Side-chain substitutions in a minibinder against epoxyqueuosine reductase QueH

The target is QueH from Bacillota, possibly a single domain of the protein: MNTNKILLHTCCAPCLVYVHDKLNELSVEFDSYFYNPNIHPILEHKRRLKTLISYTDQFNVKLIVDDEFLQEKWEHGFQCLDCYNIRLEETAKYAKENGYIGFCTTLLVSIYQDHEKIIEICNDLATKYDIEFLYDDFRKGFRQGQDKARQIGLYRQKYCGCINSYNSSKFKDKITWEE

The starting design is a helical minibinder of 67 residues: NAEEAREELTELIESYFDDATYEEFLENLEESPIYKKLMEKLGIEDPEEFRELVDEVWMEVEKTAFQ

The predicted pose of the binder on its target:
């Protein structure tokens, strides 16, 4: 029974760092939920998941993993709206089906994502699945979270996750494709 | 010139982005021998104006990892 917890969609470990601290400050209990089928290629998807497993183990956060990877969408490219909807819908659905009081997302920590669109999608999904969206504006902690992720040695993403972001990233040449 | 100096700053930020926090990068830059040269090329005399520019360029580089 998860009747006093929220389900927190988690895009990656560095984005969880500040949100974890903030939810503890607010006395909000949560389980982390990894569902990010949009992250390409599969090696990057696995790398972000591995890092999140390590972080949540170290800091005693319960982690629920859905490691689905959508190869066919990689071949056609994602739009940001698609990436928001596919991840957040599964989060709202899982939260309702498993008795969580509500859901939230670490995407709300990003100063580079469409914050208002994420809110709109989450509110629509809350209505659709009859589950509460627990909003907080985590953007004030973005730099703090990334700096702490650097300090404790977490893998930090070099692009958002889709091929468009990969091609435009200034950091793509720093990616090692070793297993 | 100012455009070249901004590109030099961008390249420095890119090279240290994974290894340094923002504050560590800024402190090391302000203590480096190139600090005054960059400020001269940028036409900036006020250290706070320089810090605002570093923050701006840091965010421009950073967002390519998040958008």

The target site combines basic residues (Arg143, Arg150, Arg156, Lys158, Lys170, Lys174) with aromatic ones (Tyr112, Phe142, Phe171), spread over helices and loops. The binder meets it with helix 1, the following loop, the start of helix 2, and helix 4. All structures and binding effects described here, however reasonable they look, are computed and have not been measured. Each trial is compared with the baseline, the best design up to that point.

1. Asp55Ala is predicted to be strongly deleterious. Asp55, in binder helix 4, forms a salt bridge with target Arg143. Alanine has neither the charge nor the reach to maintain it, and the variant cannot be placed reliably on the target. The charge pair probably helps anchor the helix, and Asp55 stays.

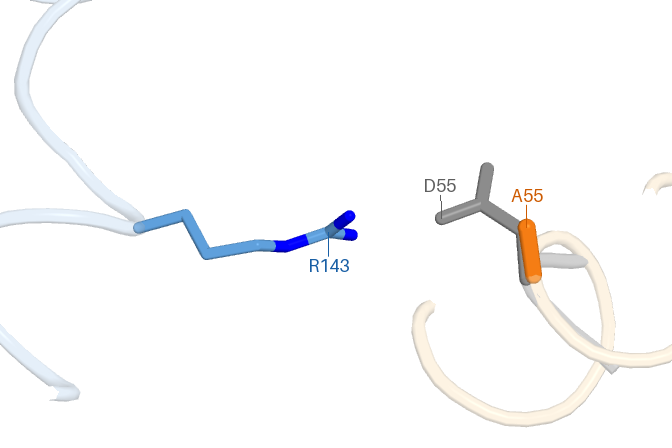
Asp55Ala beside target Arg143, with the old side chain in gray, the new one in orange and target residues in blue, as in all close-ups. Each close-up shows one of several predicted models, with close polar atoms joined by dashes; the description keeps to bonds found in a majority of the models.

2. Thr10Gln is predicted to be neutral. In binder helix 1, threonine only grazes target Lys170, and the longer glutamine does no more. Exchanging polar side chains at this fringe of the interface seems to matter little. The baseline is unchanged.

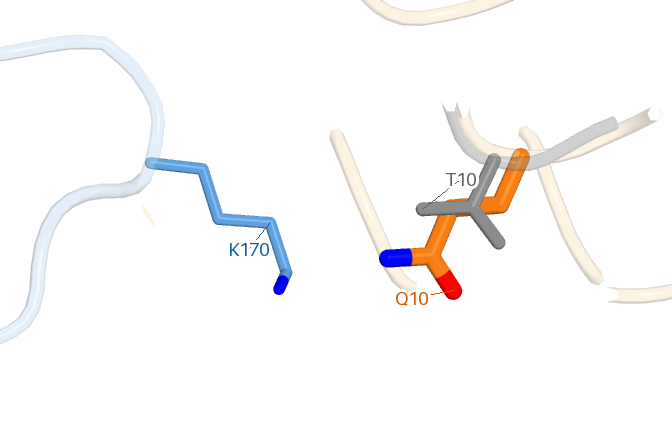
Thr10Gln and target Lys170.

3. Ala65Ile leaves predicted affinity about level. Either residue in binder helix 4 rests against target Lys158 and Phe171 and shares a backbone hydrogen bond with target Cys160. Isoleucine trades a backbone hydrogen bond to target Gln157 for packing against it, while binder Thr64 loses its contact with target Ser169 and its hydrogen bond to target Lys170. Gains and losses plausibly cancel, and alanine is kept.

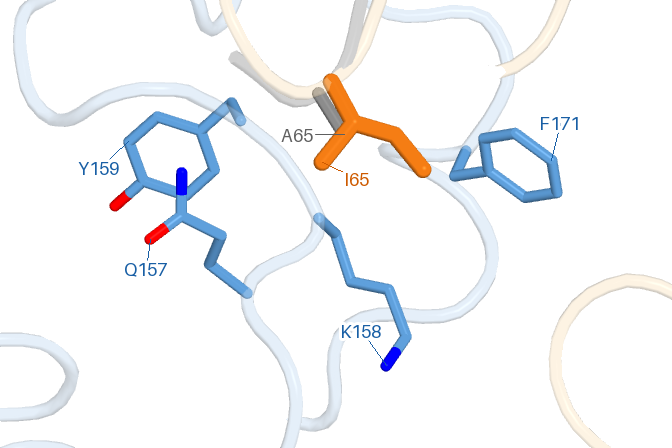
Ala65Ile among target Gln157, Lys158, Tyr159 and Phe171.

4. With Phe66Asp, predicted affinity falls sharply. Phe66, at the end of binder helix 4, nestles among target Tyr112, Phe142, Gln146 and Gln157, and its backbone hydrogen-bonds to target Gln113. No dependable bound structure emerges for the variant. A short, charged side chain presumably leaves this partly aromatic pocket underfilled and is costly to remove from water. Phe66 stays.

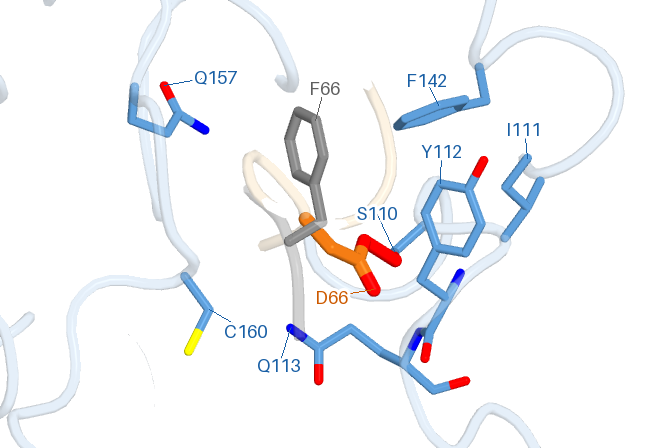
Phe66Asp with nearby target residues, including Tyr112, Gln113, Phe142 and Gln157.

5. Thr64Glu together with Ala65Ile ranks far worse. Binder Thr64, in helix 4, lies against target Ser169 and Lys170 and hydrogen-bonds to the latter's backbone. The variant's placement is too uncertain to reveal new contacts. Since Ala65Ile alone is neutral, suspicion falls on the glutamate, although this trial cannot exclude an effect of the combination. Neither substitution is kept.

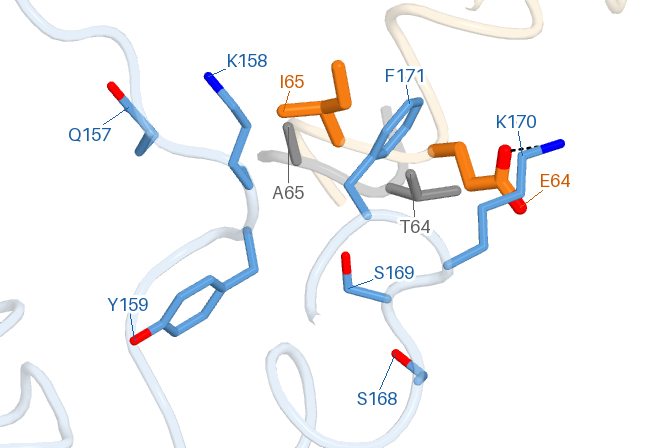
Thr64Glu and Ala65Ile with target Gln157 to Tyr159 and Ser168 to Phe171.

6. The pair Lys63Ile and Thr64Asp is inferior by the score. In the baseline, Lys63 of binder helix 4 leans on target Tyr112, whereas the variant has no trustworthy binding geometry. Aspartate, normally ionized, cannot donate a hydrogen bond as the threonine hydroxyl can. That may contribute, but the two substitutions cannot be separated, and both are dropped.

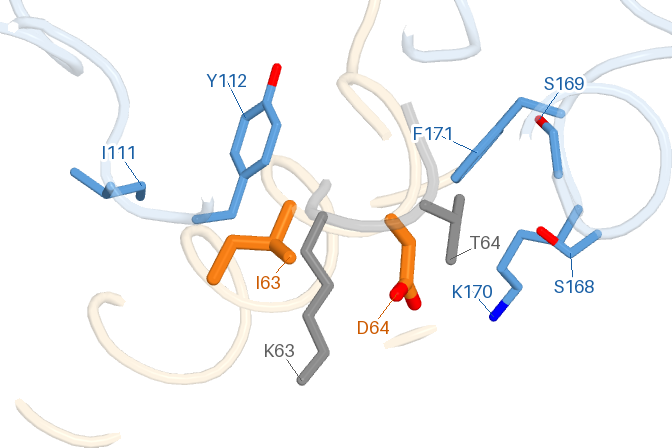
Lys63Ile and Thr64Asp with target Ile111, Tyr112 and Ser168 to Phe171.

7. Phe17Tyr with Thr21Ser is predicted to be beneficial. In binder helix 1, Tyr17 preserves the packing against target Phe171 and the backbone hydrogen bond to target Arg156. Its hydroxyl adds a bond to that arginine, though a backbone bond to target Arg150 is absent. In the binder loop, Ser21 still touches target Asp147 but no longer Gln151, and elsewhere binder Ala65 gains a backbone bond with target Tyr159. The tyrosine hydroxyl is an appealing explanation, but neither substitution is tested alone. Both enter the baseline.

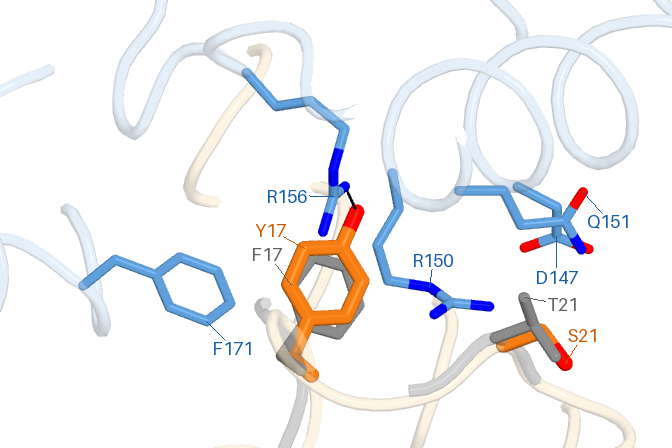
Phe17Tyr and Thr21Ser with target Asp147, Arg150, Gln151, Arg156 and Phe171.

8. Glu14Gly ranks about the same as the new baseline. Glu14, in binder helix 1, lies along target Lys170, forms a salt bridge with it, and hydrogen-bonds through its backbone to target Lys174. Glycine merely brushes target Phe171 and Lys174. This salt bridge apparently contributes little net benefit, as is common for charge pairs that compete with water. Glycine is not adopted.

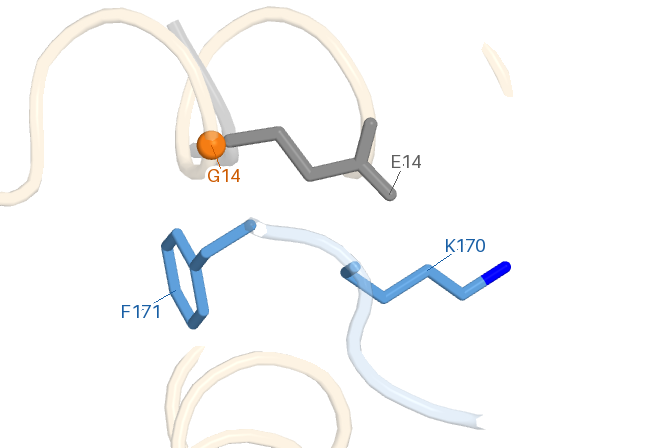
Glu14Gly beside target Lys170 and Phe171.

9. The Ala65His variant is expected to be a much weaker binder. Binder Ala65 fits against target Lys158 and Phe171 while its backbone bonds to target Gln157, Tyr159 and Cys160. With histidine, the complex cannot be modelled with confidence. Size alone is an inadequate explanation, because isoleucine is tolerated in trial 3. The shape or polarity of the ring may be what suits this close approach poorly. Ala65 remains.

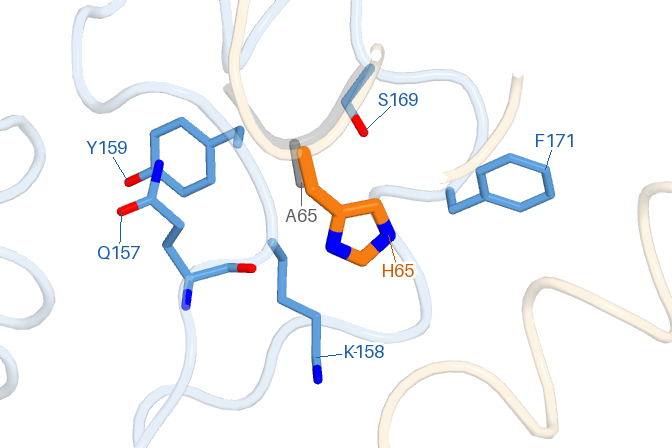
Ala65His among target Gln157, Lys158, Tyr159, Ser169 and Phe171.

10. Combining Ser21His and Glu62Ile makes predicted affinity fall steeply. Ser21 in the binder loop touches target Asp147, while Glu62 in binder helix 4 hydrogen-bonds to target Tyr112 and lies against both it and target Phe142. How the variant would dock is unresolved. Isoleucine cannot make that side-chain hydrogen bond, and histidine may crowd the loop, so either or both could be responsible. Neither is carried forward.

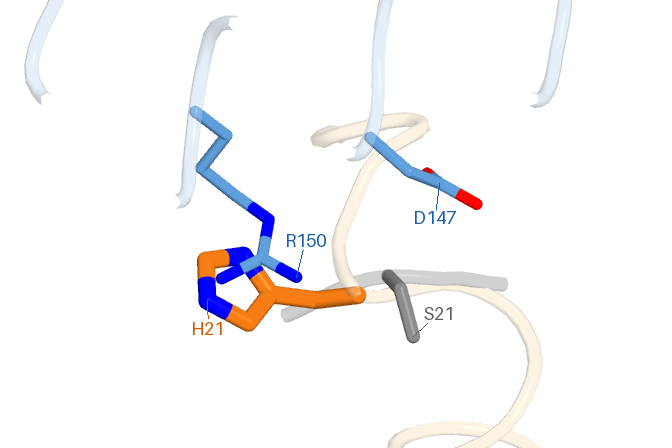
Ser21His near target Asp147 and Arg150, with the variant superimposed on the earlier design's pose.

11. Thr64Glu alone is far inferior by the score. As in trial 5, no reliable complex results, so the glutamate is sufficient for a large loss without Ala65Ile. An acid near target Lys170 might look attractive, but binder Thr64 hydrogen-bonds to that lysine's backbone. A compact hydroxyl side chain probably fits this loop better than a long carboxylate, and threonine is retained.

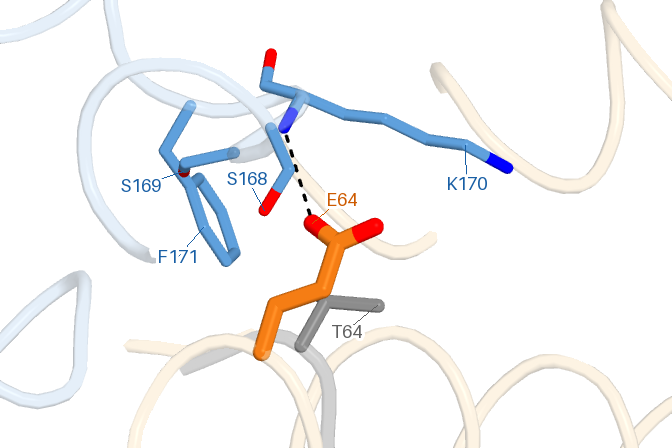
Thr64Glu beside target Ser168, Ser169, Lys170 and Phe171.

12. With Tyr22Phe, predicted affinity rises. At this position in binder helix 2, both rings lie against target Arg143, a pairing that generally suits aromatic and guanidinium groups. The contacts are unchanged and do not explain the gain, although they suggest that the hydroxyl is dispensable. Phe22 joins the baseline.

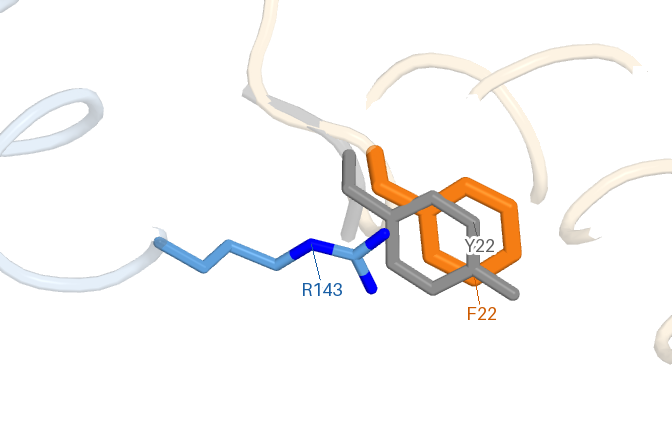
Tyr22Phe and target Arg143.

13. Phe66Glu is predicted to be highly deleterious. It removes the binder's ring from among target Tyr112, Phe142, Gln146 and Gln157, and leaves the binding mode undetermined. Glutamate reaches farther than the aspartate of trial 4 but fares similarly, suggesting that extra length cannot compensate for putting a charge where an aromatic ring sits. The baseline stands.

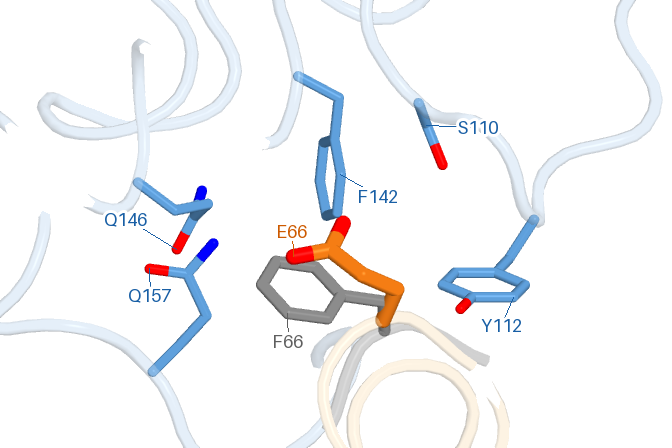
Phe66Glu among target Ser110, Tyr112, Phe142, Gln146 and Gln157.

14. Lys63Tyr ranks worse. The new tyrosine in binder helix 4 contacts target Tyr112, as lysine does, but binder Gln67 loses both its packing against that residue and its hydrogen bond to that residue's backbone. The bulky ring may displace the binder's terminal residue where flexible lysine leaves room. A substitution can thus keep its own contact at a neighbor's expense. Lys63 stays.

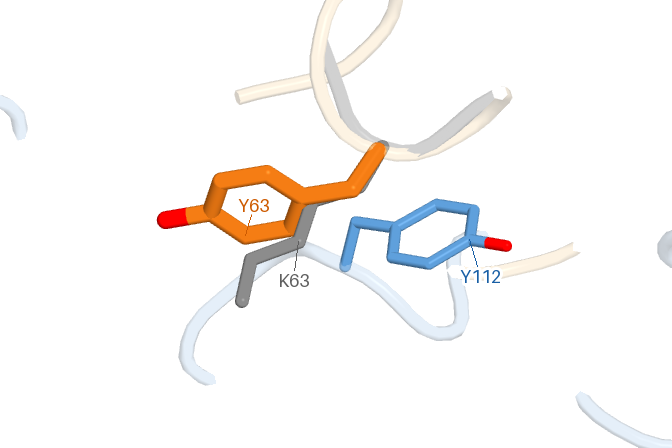
Lys63Tyr beside target Tyr112.

15. The Glu14Val variant is expected to be a stronger binder. In the current baseline model, binder Glu14 touches target Lys170 without a salt bridge. Valine keeps that contact and the backbone bond to target Lys174, and adds packing against target Phe171 and Lys174. Binder Tyr17 gains hydrogen bonding and packing with target Arg156, and the backbone of binder Gln67 bonds to target Ser165. In exchange, binder Tyr17 and Ala20 lose the backbone bonds they make to target Arg150 in this baseline, and binder Phe66 loses touch with target Gln146. Since glycine here is neutral, the benefit probably comes from added nonpolar packing more than from removing the acid. Val14 is carried forward.

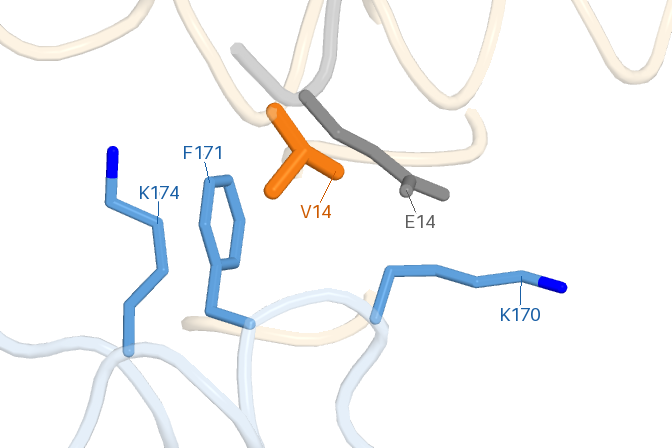
Glu14Val with target Lys170, Phe171 and Lys174.

16. Phe66Asn is predicted to be deleterious. Asparagine retains contact with target Tyr112 and Phe142 and the backbone bond to target Gln113, but no longer reaches target Gln157. Binder Phe22 also parts from target Arg143, and binder Ala65 and Gln67 lose backbone bonds to target Cys160 and Ser165, respectively. The penalty is smaller than for the acids, albeit against a different baseline, which suggests that losing the ring and introducing a charge each carry a cost. Phe66 is kept.

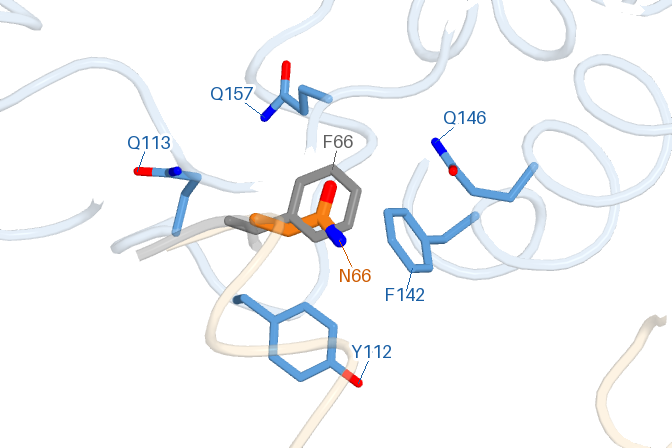
Phe66Asn among target Tyr112, Gln113, Phe142, Gln146 and Gln157.

The best design overall is that of trial 15, carrying Glu14Val, Phe17Tyr, Thr21Ser and Tyr22Phe. It ranks far better than the start, and its interface is predicted with confidence.

Its sequence is: NAEEAREELTELIVSYYDDASFEEFLENLEESPIYKKLMEKLGIEDPEEFRELVDEVWMEVEKTAFQ

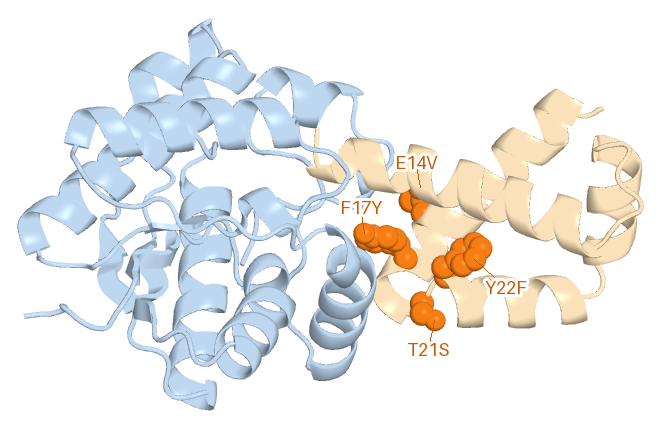
The whole final complex, with the target in pale blue, the binder in pale orange and side chains that differ from the start as orange spheres.

For this target, the predictions favor an interface built largely on binder helix 4. They favor an acid at position 55 facing target Arg143, and phenylalanine at 66 against target Tyr112 and Phe142. Threonine at 64 and alanine at 65 allow close hydrogen bonding to the target's loop backbones, with isoleucine tolerated at 65. At 63, flexible lysine is preferred to tyrosine. Binder Glu62 bonds to target Tyr112, though its contribution is never isolated.

Elsewhere on the binder, the predictions favor a compact nonpolar residue, valine, at 14 beside target Phe171, and phenylalanine at 22 against target Arg143. Tyrosine at 17, which bonds to target Arg156, is favored jointly with serine at 21. Binder Asp18 pairs with target Arg156 and Lys158, and binder Val61 rests on target Phe171, but neither position is varied.

The changes to avoid, according to these predictions, are removing the acid at binder position 55, placing an acid or asparagine at 66, and introducing histidine at 65, tyrosine at 63 or glutamate (possibly also aspartate) at 64. Although the site is rich in positive charge, an acid appears useful only where it has a well-placed partner and displaces no better interaction.